# Fitting a minibinder to a short-chain dehydrogenase/reductase

How does a small helical protein grip a surface made largely of loops? This site on a short-chain dehydrogenase/reductase (SDR) from Sphingomonadales mixes a short helix with stretches rich in alanine, glycine and proline. Greasy patches lie beside exposed backbone and charged side chains, so a binder must cover nonpolar surface without stranding polar groups away from water.

Target sequence: MIHRFAGKRVLLTGGASGIGRATAERFAAEGARIVIGDVDLEGASTVAQSLGGKAFSYDARDPAAAGGLVTEAVEVLGGIDILLNVAGIMTWGRFEETSPQAWQRTMDINLSGPFFLIQASIPHLKASKGNVVSVASAGGLHPVYGTSAYGVSKAGVIAITQSAALEFARFGVRANAVAPGGVATPMHEKSSAGGGVDPAIFAEAAGRNMPKLTDRPACTPEEVAAAIAYLASDEARYATGTVLVLDGGQITG

Starting binder, 84 residues: QELKADNVDLDDEESVKEFLNSEEFKDFLRFYARYYLLLFGDAEDDDDIDDDELEKIFQFLFDYQQENPDKDMLEHIAEWLRNR

Co-folded model of the target and the binder:
Amino acid sequence: MIHRFAGKRVLLTGGASGIGRATAERFAAEGARIVIGDVDLEGASTVAQSLGGKAFSYDARDPAAAGGLVTEAVEVLGGIDILLNVAGIMTWGRFEETSPQAWQRTMDINLSGPFFLIQASIPHLKASKGNVVSVASAGGLHPVYGTSAYGVSKAGVIAITQSAALEFARFGVRANAVAPGGVATPMHEKSSAGGGVDPAIFAEAAGRNMPKLTDRPACTPEEVAAAIAYLASDEARYATGTVLVLDGGQITG
Amino acid sequence: QELKADNVDLDDEESVKEFLNSEEFKDFLRFYARYYLLLFGDAEDDDDIDDDELEKIFQFLFDYQQENPDKDMLEHIAEWLRNR
Repeated sequence: MIHRFAGKRVLLTGGASGIGRATAERFAAEGARIVIGDVDLEGASTVAQSLGGKAFSYDARDPAAAGGLVTEAVEVLGGIDILLNVAGIMTWGRFEETSPQAWQRTMDINLSGPFFLIQASIPHLKASKGNVVSVASAGGLHPVYGTSAYGVSKAGVIAITQSAALEFARFGVRANAVAPGGVATPMHEKSSAGGGVDPAIFAEAAGRNMPKLTDRPACTPEEVAAAIAYLASDEARYATGTVLVLDGGQITG
Repeated sequence: QELKADNVDLDDEESVKEFLNSEEFKDFLRFYARYYLLLFGDAEDDDDIDDDELEKIFQFLFDYQQENPDKDMLEHIAEWLRNR
């Protein structure tokens, strides 16, 4: 068994399901001590208990929640070595039909939440010479049909990551992102994070943003977790400000 | 075997109808239906996809394409099939 995170103190958001759960499981299996922040406290507590960790309520829409979550994490862990920004929502909508409310919700959860969580975590990451890994999207690098608000939010995550990398490298703090394409995730996670897709929009998008690897239409949460673990590990000690694309070739060519 | 995607003339209504009913186009729609279910359904991986749900999504997509042929969309689908 690989123990790349033996004794590492990890704060993770979005750990109740999907990529977040798979990431929590991966880091715990490699020896990490885990604190999970999630709006679904019951689901996150179930995951945390199975891993010997703790969970706390966290709503990315409230900037003050970032400070509270970091305080709770530090009380449990004694500090933070790795911050994992995994929480997010998917938002579908025609450009001309995206409401200000859907726009703002998307930005609050996907963009502002990670920013303030990094901001609150920075004193602890400097102390530990730690790192941040954030989940962006291939849609933040190249537009995906019918997802403009989502794409903007995830392009913003890439920009936040690169700004943090630039400003905190002199303290030994790294900041990187993963940019997945389609990832198999449960419907309840998608619904609680921003609602479903208009079936007509999905049908219109057919063929426009498809993976080049054709044996599977999407990767698994465990495959994303593996990429996150690499970037967070000492094996990636020369990587900062980078975006690791996991999209089956979707945005290539 | 030569793909229908290699020979479709998107400016010819009969060529489009033949393509929309081809087995390779239907294979694309089944792949795309699985994509939908992995992104928005309850399946956590490809092996968990429920066949009844898959057939429902496939039929919706197939009917949509029959009623709403779109030259630009069909060109993207044909290109994906040619590069597969």

Every structure and binding outcome here is computed, not measured. Each design mutates the running best, initially the starting binder, and is compared with it.

## L39D

Binder L39, on helix 2, rests against target G182, while its backbone hydrogen-bonds to target K190. With L39D, the binder is predicted to hold the target far less firmly. No reliable pose emerges, possibly because a charged carboxylate is costly to bury where leucine sat.

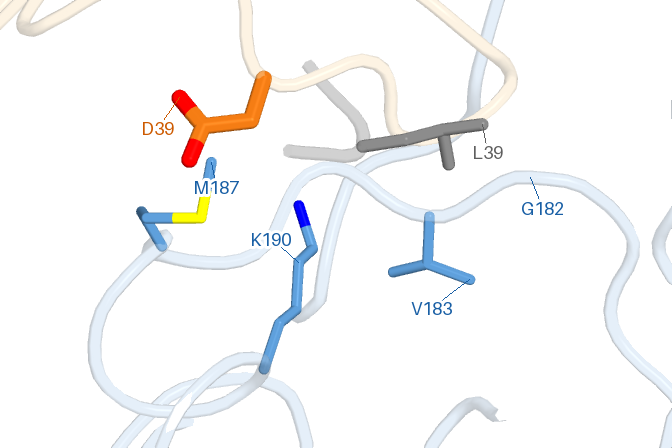
L39D laid onto the earlier pose near target G182, V183, M187 and K190, with the old side chain gray, the new one orange and the target blue. These views use one predicted model apiece and draw its polar contacts as dashes; the discussion ignores those that don't recur across predictions.

## A43L + R84Q

Both are binder loop residues: A43 grazes target T185, and R84 lies against target T214. Predicted affinity falls sharply. The complex cannot be placed with confidence, leaving no contacts to show which mutation is responsible.

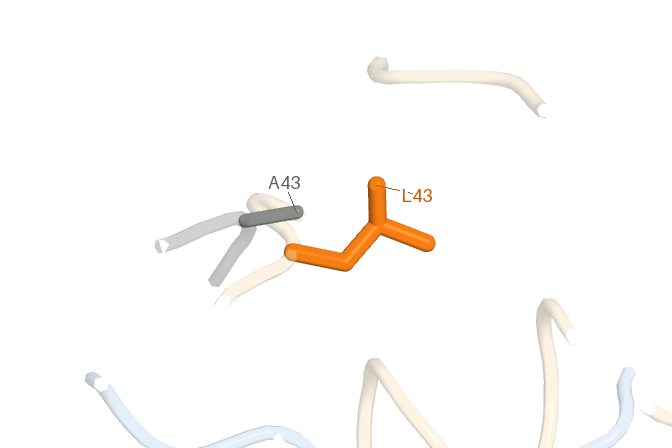
A43L laid onto the earlier pose, with no target residue near enough to draw.

## Y35M + L54F

Binder Y35, on helix 2, touches target F202 and P217; L54, on helix 3, has no lasting contact. The binder bearing both mutations outperforms the running best in the prediction and replaces it.

M35 keeps the old partners and adds target M210 and P211, while F54 stays off the interface. Flexible methionine may fit this nonpolar patch better than a rigid ring, though F54 could help through the binder's fold.

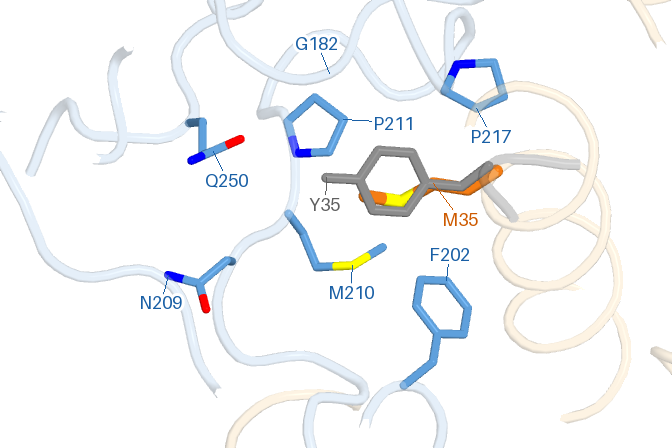
Y35M among target F202, M210, P211 and P217.

## L39F

Binder L39 now touches target G182 and V183. The computed consequence of L39F for complex formation is a loss. Phenylalanine keeps G182 but trades V183 for target A218. Taken with the aspartate result, this suggests that both shape and greasiness matter here.

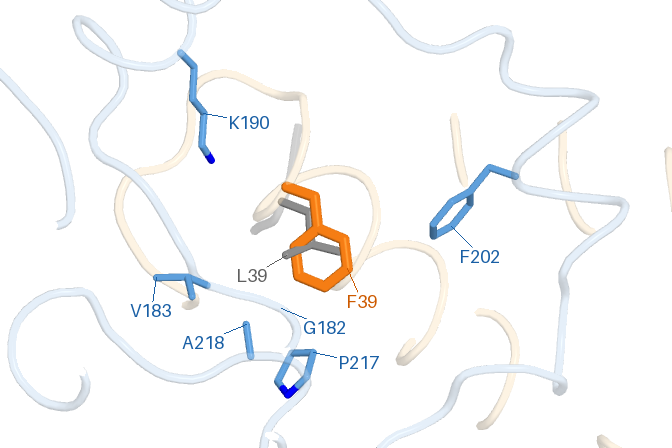
L39F near target G182, V183 and A218.

## F28I + F31M

On binder helix 2, F28 covers target A206, G207 and M210, and F31 spans target M210, P211, T214, R216 and P217. Per the model, the pair probably impairs recognition.

I28 only brushes M210, and M31 retains just P217. The pose shifts, and binder Y32 loses its hydrogen bonds to the target backbone. The broad rings may supply coverage that these replacements cannot.

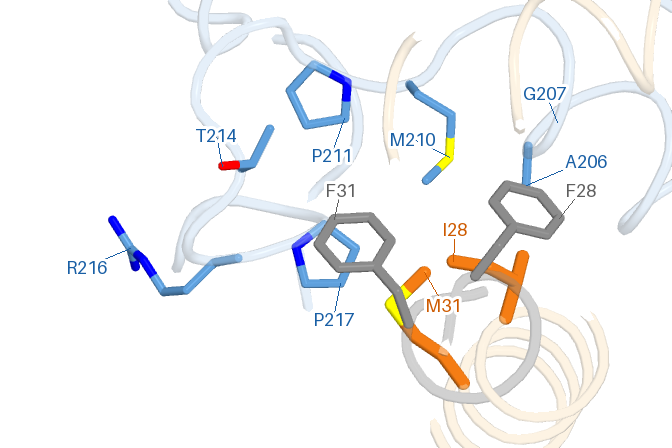
F28I and F31M near target A206, G207, M210, P211 and P217.

## Y32P + F40M

Binder Y32 hydrogen-bonds to the backbone of target F202 and A206 and touches M210. F40, also on helix 2, nestles against target W92, V197 and F202. Against the running best, modelled binding is much weaker.

No dependable pose results. Proline removes the hydroxyl and tends to break helices, making it a plausible culprit, but F40M is not tested separately.

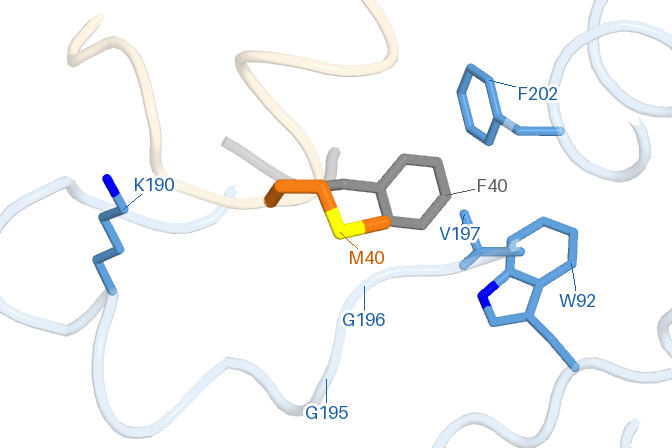
F40M near target W92, V197 and F202.

## F31G

Binder F31 lies across the target loop from M210 to P217. With F31G, the predicted hold is far looser. Glycine makes no persistent contact, and binder F28 and Y32 lose some of theirs. The ring appears to anchor this region, although glycine may also destabilize the helix.

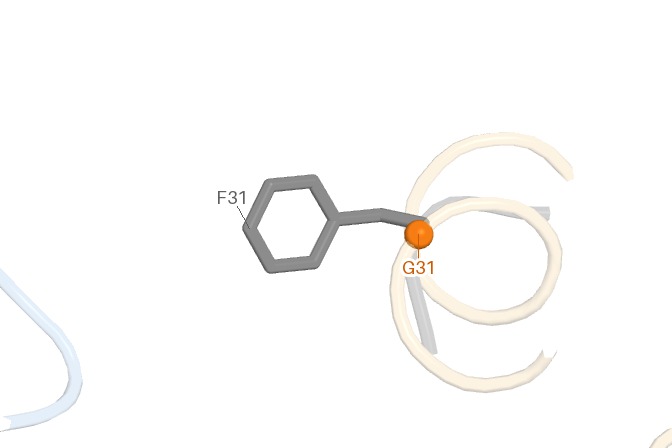
F31G, with the old binder laid onto the new pose and no target residue near enough to draw.

## F60A + M73N

Binder F60, on helix 3, touches target P199; M73, on helix 4, meets target E204 and A206. Expected affinity is compromised.

A60 no longer reaches the target, while N73 gives up E204 but hydrogen-bonds to the A206 backbone. Lost nonpolar contact may outweigh that bond.

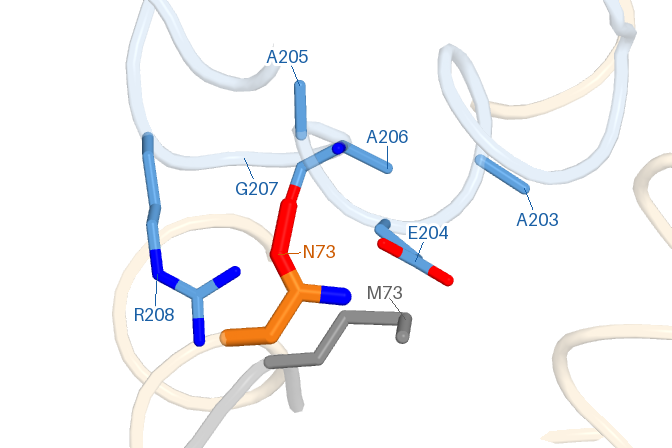
M73N beside target E204, A206 and G207.

## M73Q

Binder M73 lies against target E204 and A206 without hydrogen-bonding to them. The binder bearing M73Q is predicted to outperform the running best, and the mutation is carried forward.

Glutamine still touches A206 and hydrogen-bonds to the backbone of target A203, E204 and A206. Its amide probably satisfies exposed carbonyls at the end of the target's short helix while preserving methionine's reach.

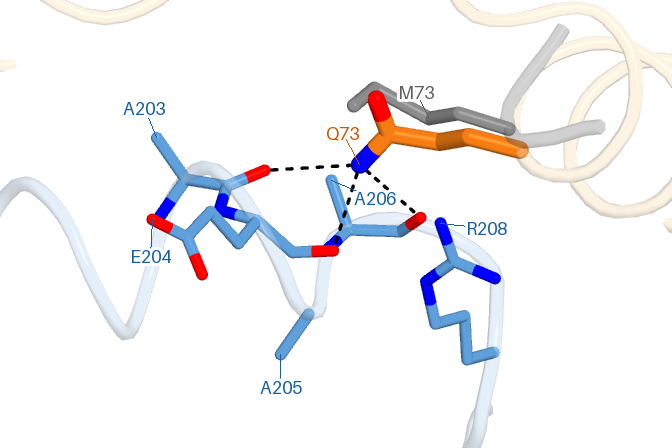
M73Q beside target A203, E204 and A206.

## Y64F

Binder Y64, on helix 3, rests on target A203. For complex formation, Y64F makes no real difference in the prediction and is not kept. F64 also reaches target A200 and E204, while binder M35 loses target F202. The hydroxyl seems dispensable.

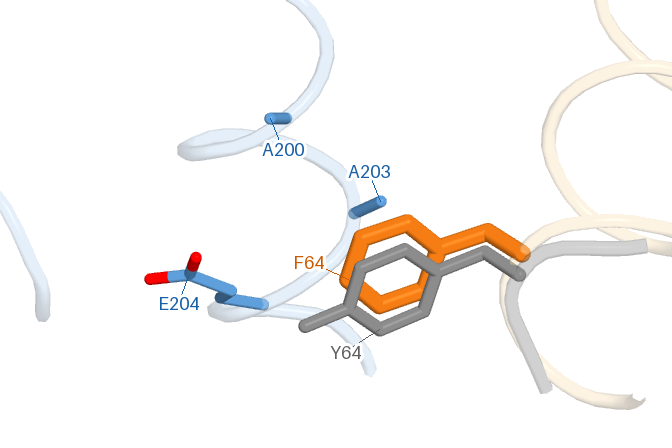
Y64F near target A200, A203 and E204.

## E44S

Binder E44, in the loop after helix 2, touches target P186; in the starting design it formed a salt bridge with target R21. The model suggests E44S probably leaves recognition intact. Serine keeps the P186 contact, so the charge appears unnecessary. The running best stays.

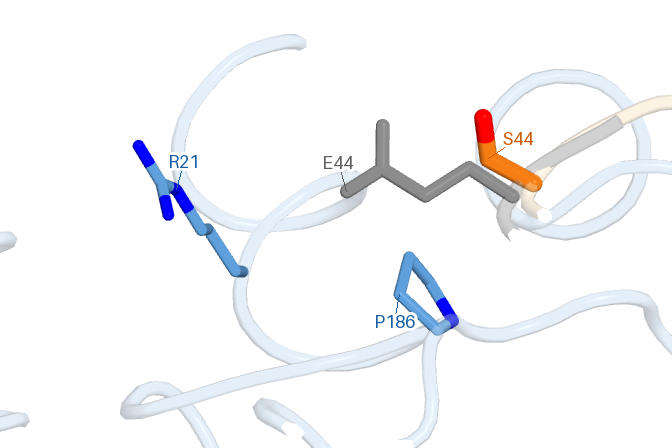
E44S near target R21 and P186.

## F40Y + Q73E

Binder F40 sits against target W92, V197 and F202, and Q73 bonds to the target backbone. Compared with the running best, this pair is computed to bind more weakly.

Y40 keeps the same partners. E73 touches target A206 and R208 but loses the hydrogen bonds, as expected of a carboxylate that cannot donate to carbonyls. That is a likely cause, though the added hydroxyl may cost something too.

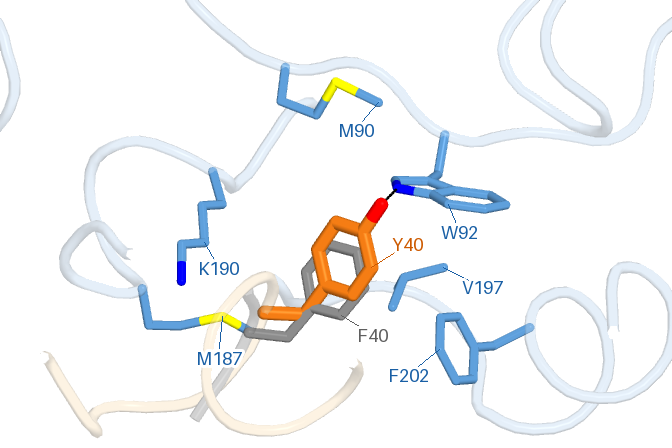
F40Y among target W92, V197 and F202.

## Y32L + Q73N

Binder Y32 and Q73 both hydrogen-bond to the target backbone around A206. With both replaced, the binder is predicted to grip far less firmly.

L32 touches target F202 and A206 without bonding to them, and the shorter N73 bonds to the target G207 backbone instead of its former partners. Disrupting both sets of bonds together may explain the large drop.

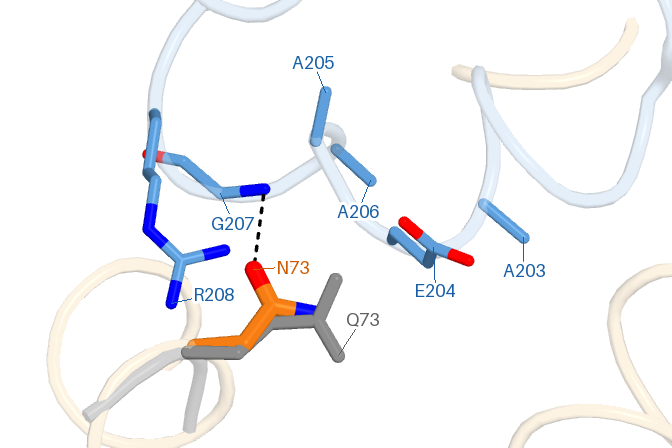
Q73N near target A203, E204, A206, G207 and R208.

## L39E + F60I

Binder L39 touches target G182 and V183, and F60 covers target P199 and A200. Predicted affinity declines.

E39 keeps G182 and hydrogen-bonds to the V183 backbone, while I60 retains only P199. New hydrogen bonds also form nearby, but apparently fail to repay the charge at position 39, the smaller side chain at 60, or both.

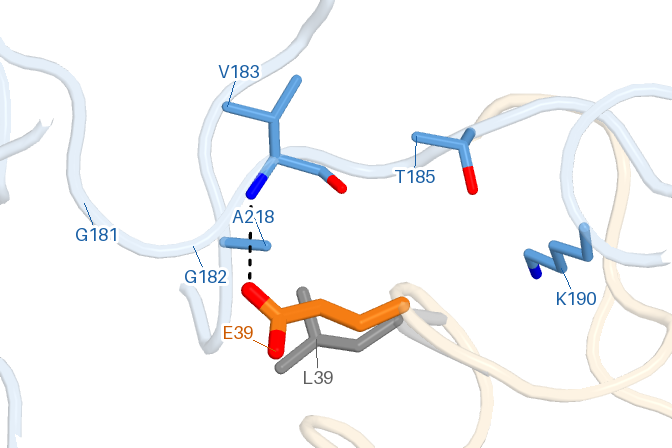
L39E near target G182, V183 and K190.

## E44S + Q65L

Binder E44 touches target P186, while Q65, on helix 3, only skims target A203 and A206. This binder outperforms the running best in the model and takes its place.

Both positions keep much the same contacts, but binder Y64 gains target A200 and a hydrogen bond to E204, and Q73 gains target R208. Since E44S alone was neutral, Q65L probably drives the gain, by itself or with serine, perhaps by settling its neighbours.

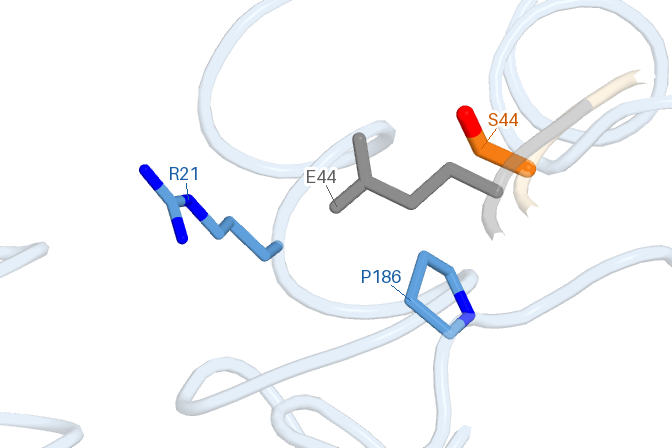
E44S shown with target R21 and P186.

## R34Y + I77S

Binder R34, on helix 2, touches target P217; I77, on helix 4, touches target A206. The predicted effect on complex formation is a large loss.

Y34 keeps P217, but S77 makes only glancing contact with target A206 and G207. Binder F31 and M35 both lose target P211. Shrinking isoleucine may loosen the surrounding packing, though tyrosine could share the blame.

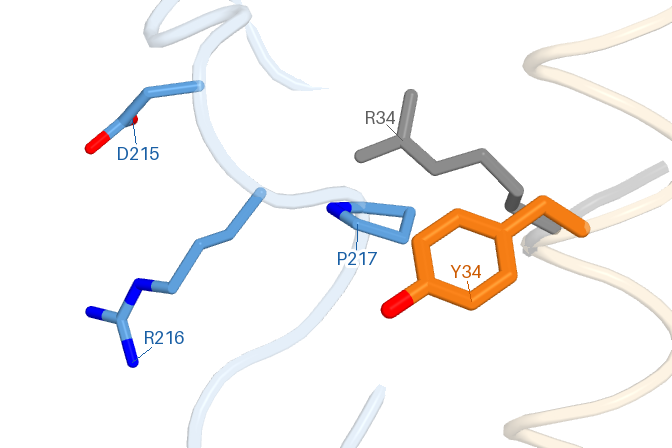
R34Y beside target D215, R216 and P217.

## Y64H

Binder Y64 now touches target A200 and A203 and hydrogen-bonds to E204. Per the model, Y64H probably preserves recognition. Histidine keeps both alanines and drops E204, suggesting that this bond adds little. Tyrosine is retained.

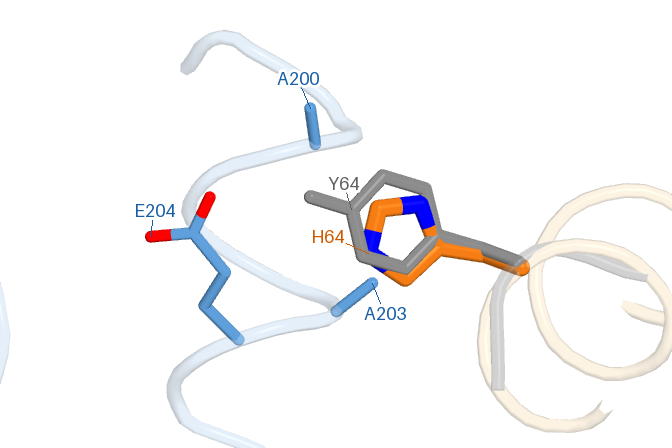
Y64H near target A200, A203 and E204.

## Y32L

Binder Y32 touches target F202, A206 and M210 and bonds to the backbone of the first two. Set against the running best, Y32L is predicted to be weaker.

Leucine keeps those neighbours but cannot make the hydrogen bonds, and binder Q73 and I77 lose their packing against A206. Nonpolar contact alone seems insufficient here.

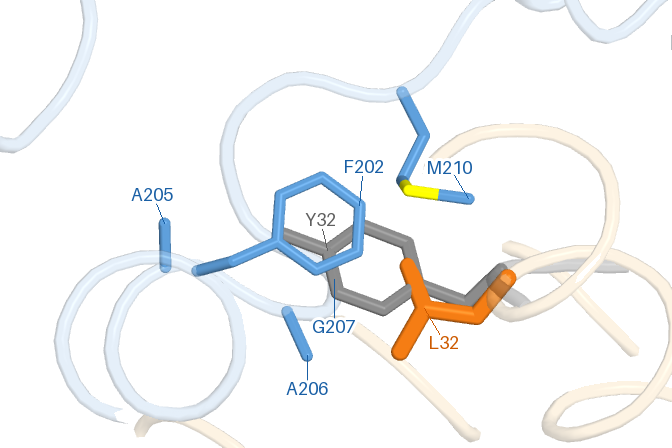
Y32L among target F202, A206 and M210.

## What this target wants

The best design overall carries Y35M + E44S + L54F + Q65L + M73Q and is predicted to bind far better than the start, with a confidently modelled interface.

Final binder: QELKADNVDLDDEESVKEFLNSEEFKDFLRFYARMYLLLFGDASDDDDIDDDEFEKIFQFLFDYLQENPDKDQLEHIAEWLRNR

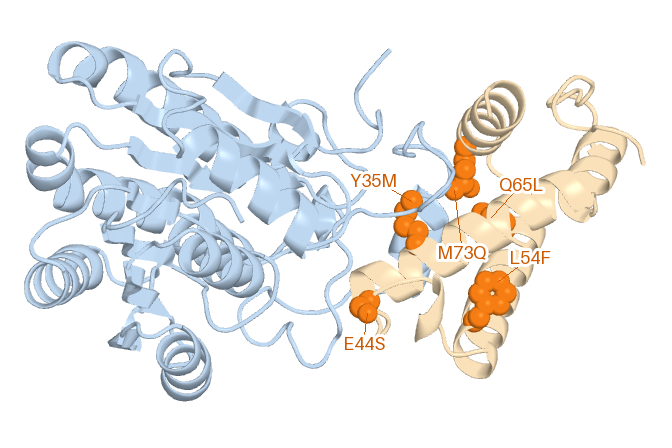
The final complex, with the target pale blue, the binder pale orange and side chains that differ from the start as orange spheres.

The predictions favor a nonpolar face on binder helix 2: phenylalanine at 31 across the target's M210–P217 loop, and leucine at 39 against target G182 and V183. They also support F28, M35, F40, F60 and I77, though these were only changed alongside other positions.

Exposed target backbone from F202 to A206 appears to want hydrogen-bond donors with enough reach, namely binder Y32 and Q73. Binder D70 and D72 form salt bridges with target R208, and W80 meets target M210, P211 and T214, but none of these was varied. Binder 44 accepts serine, 64 tolerates other rings, and leucine seems to suit 65.

The predictions argue against stripping the ring from 31, removing the donor at 32, and putting an acid or a bulky ring at 39. On evidence from paired mutations, they also discourage proline in helix 2, a shorter or acidic residue at 73, and smaller side chains at 60 and 77.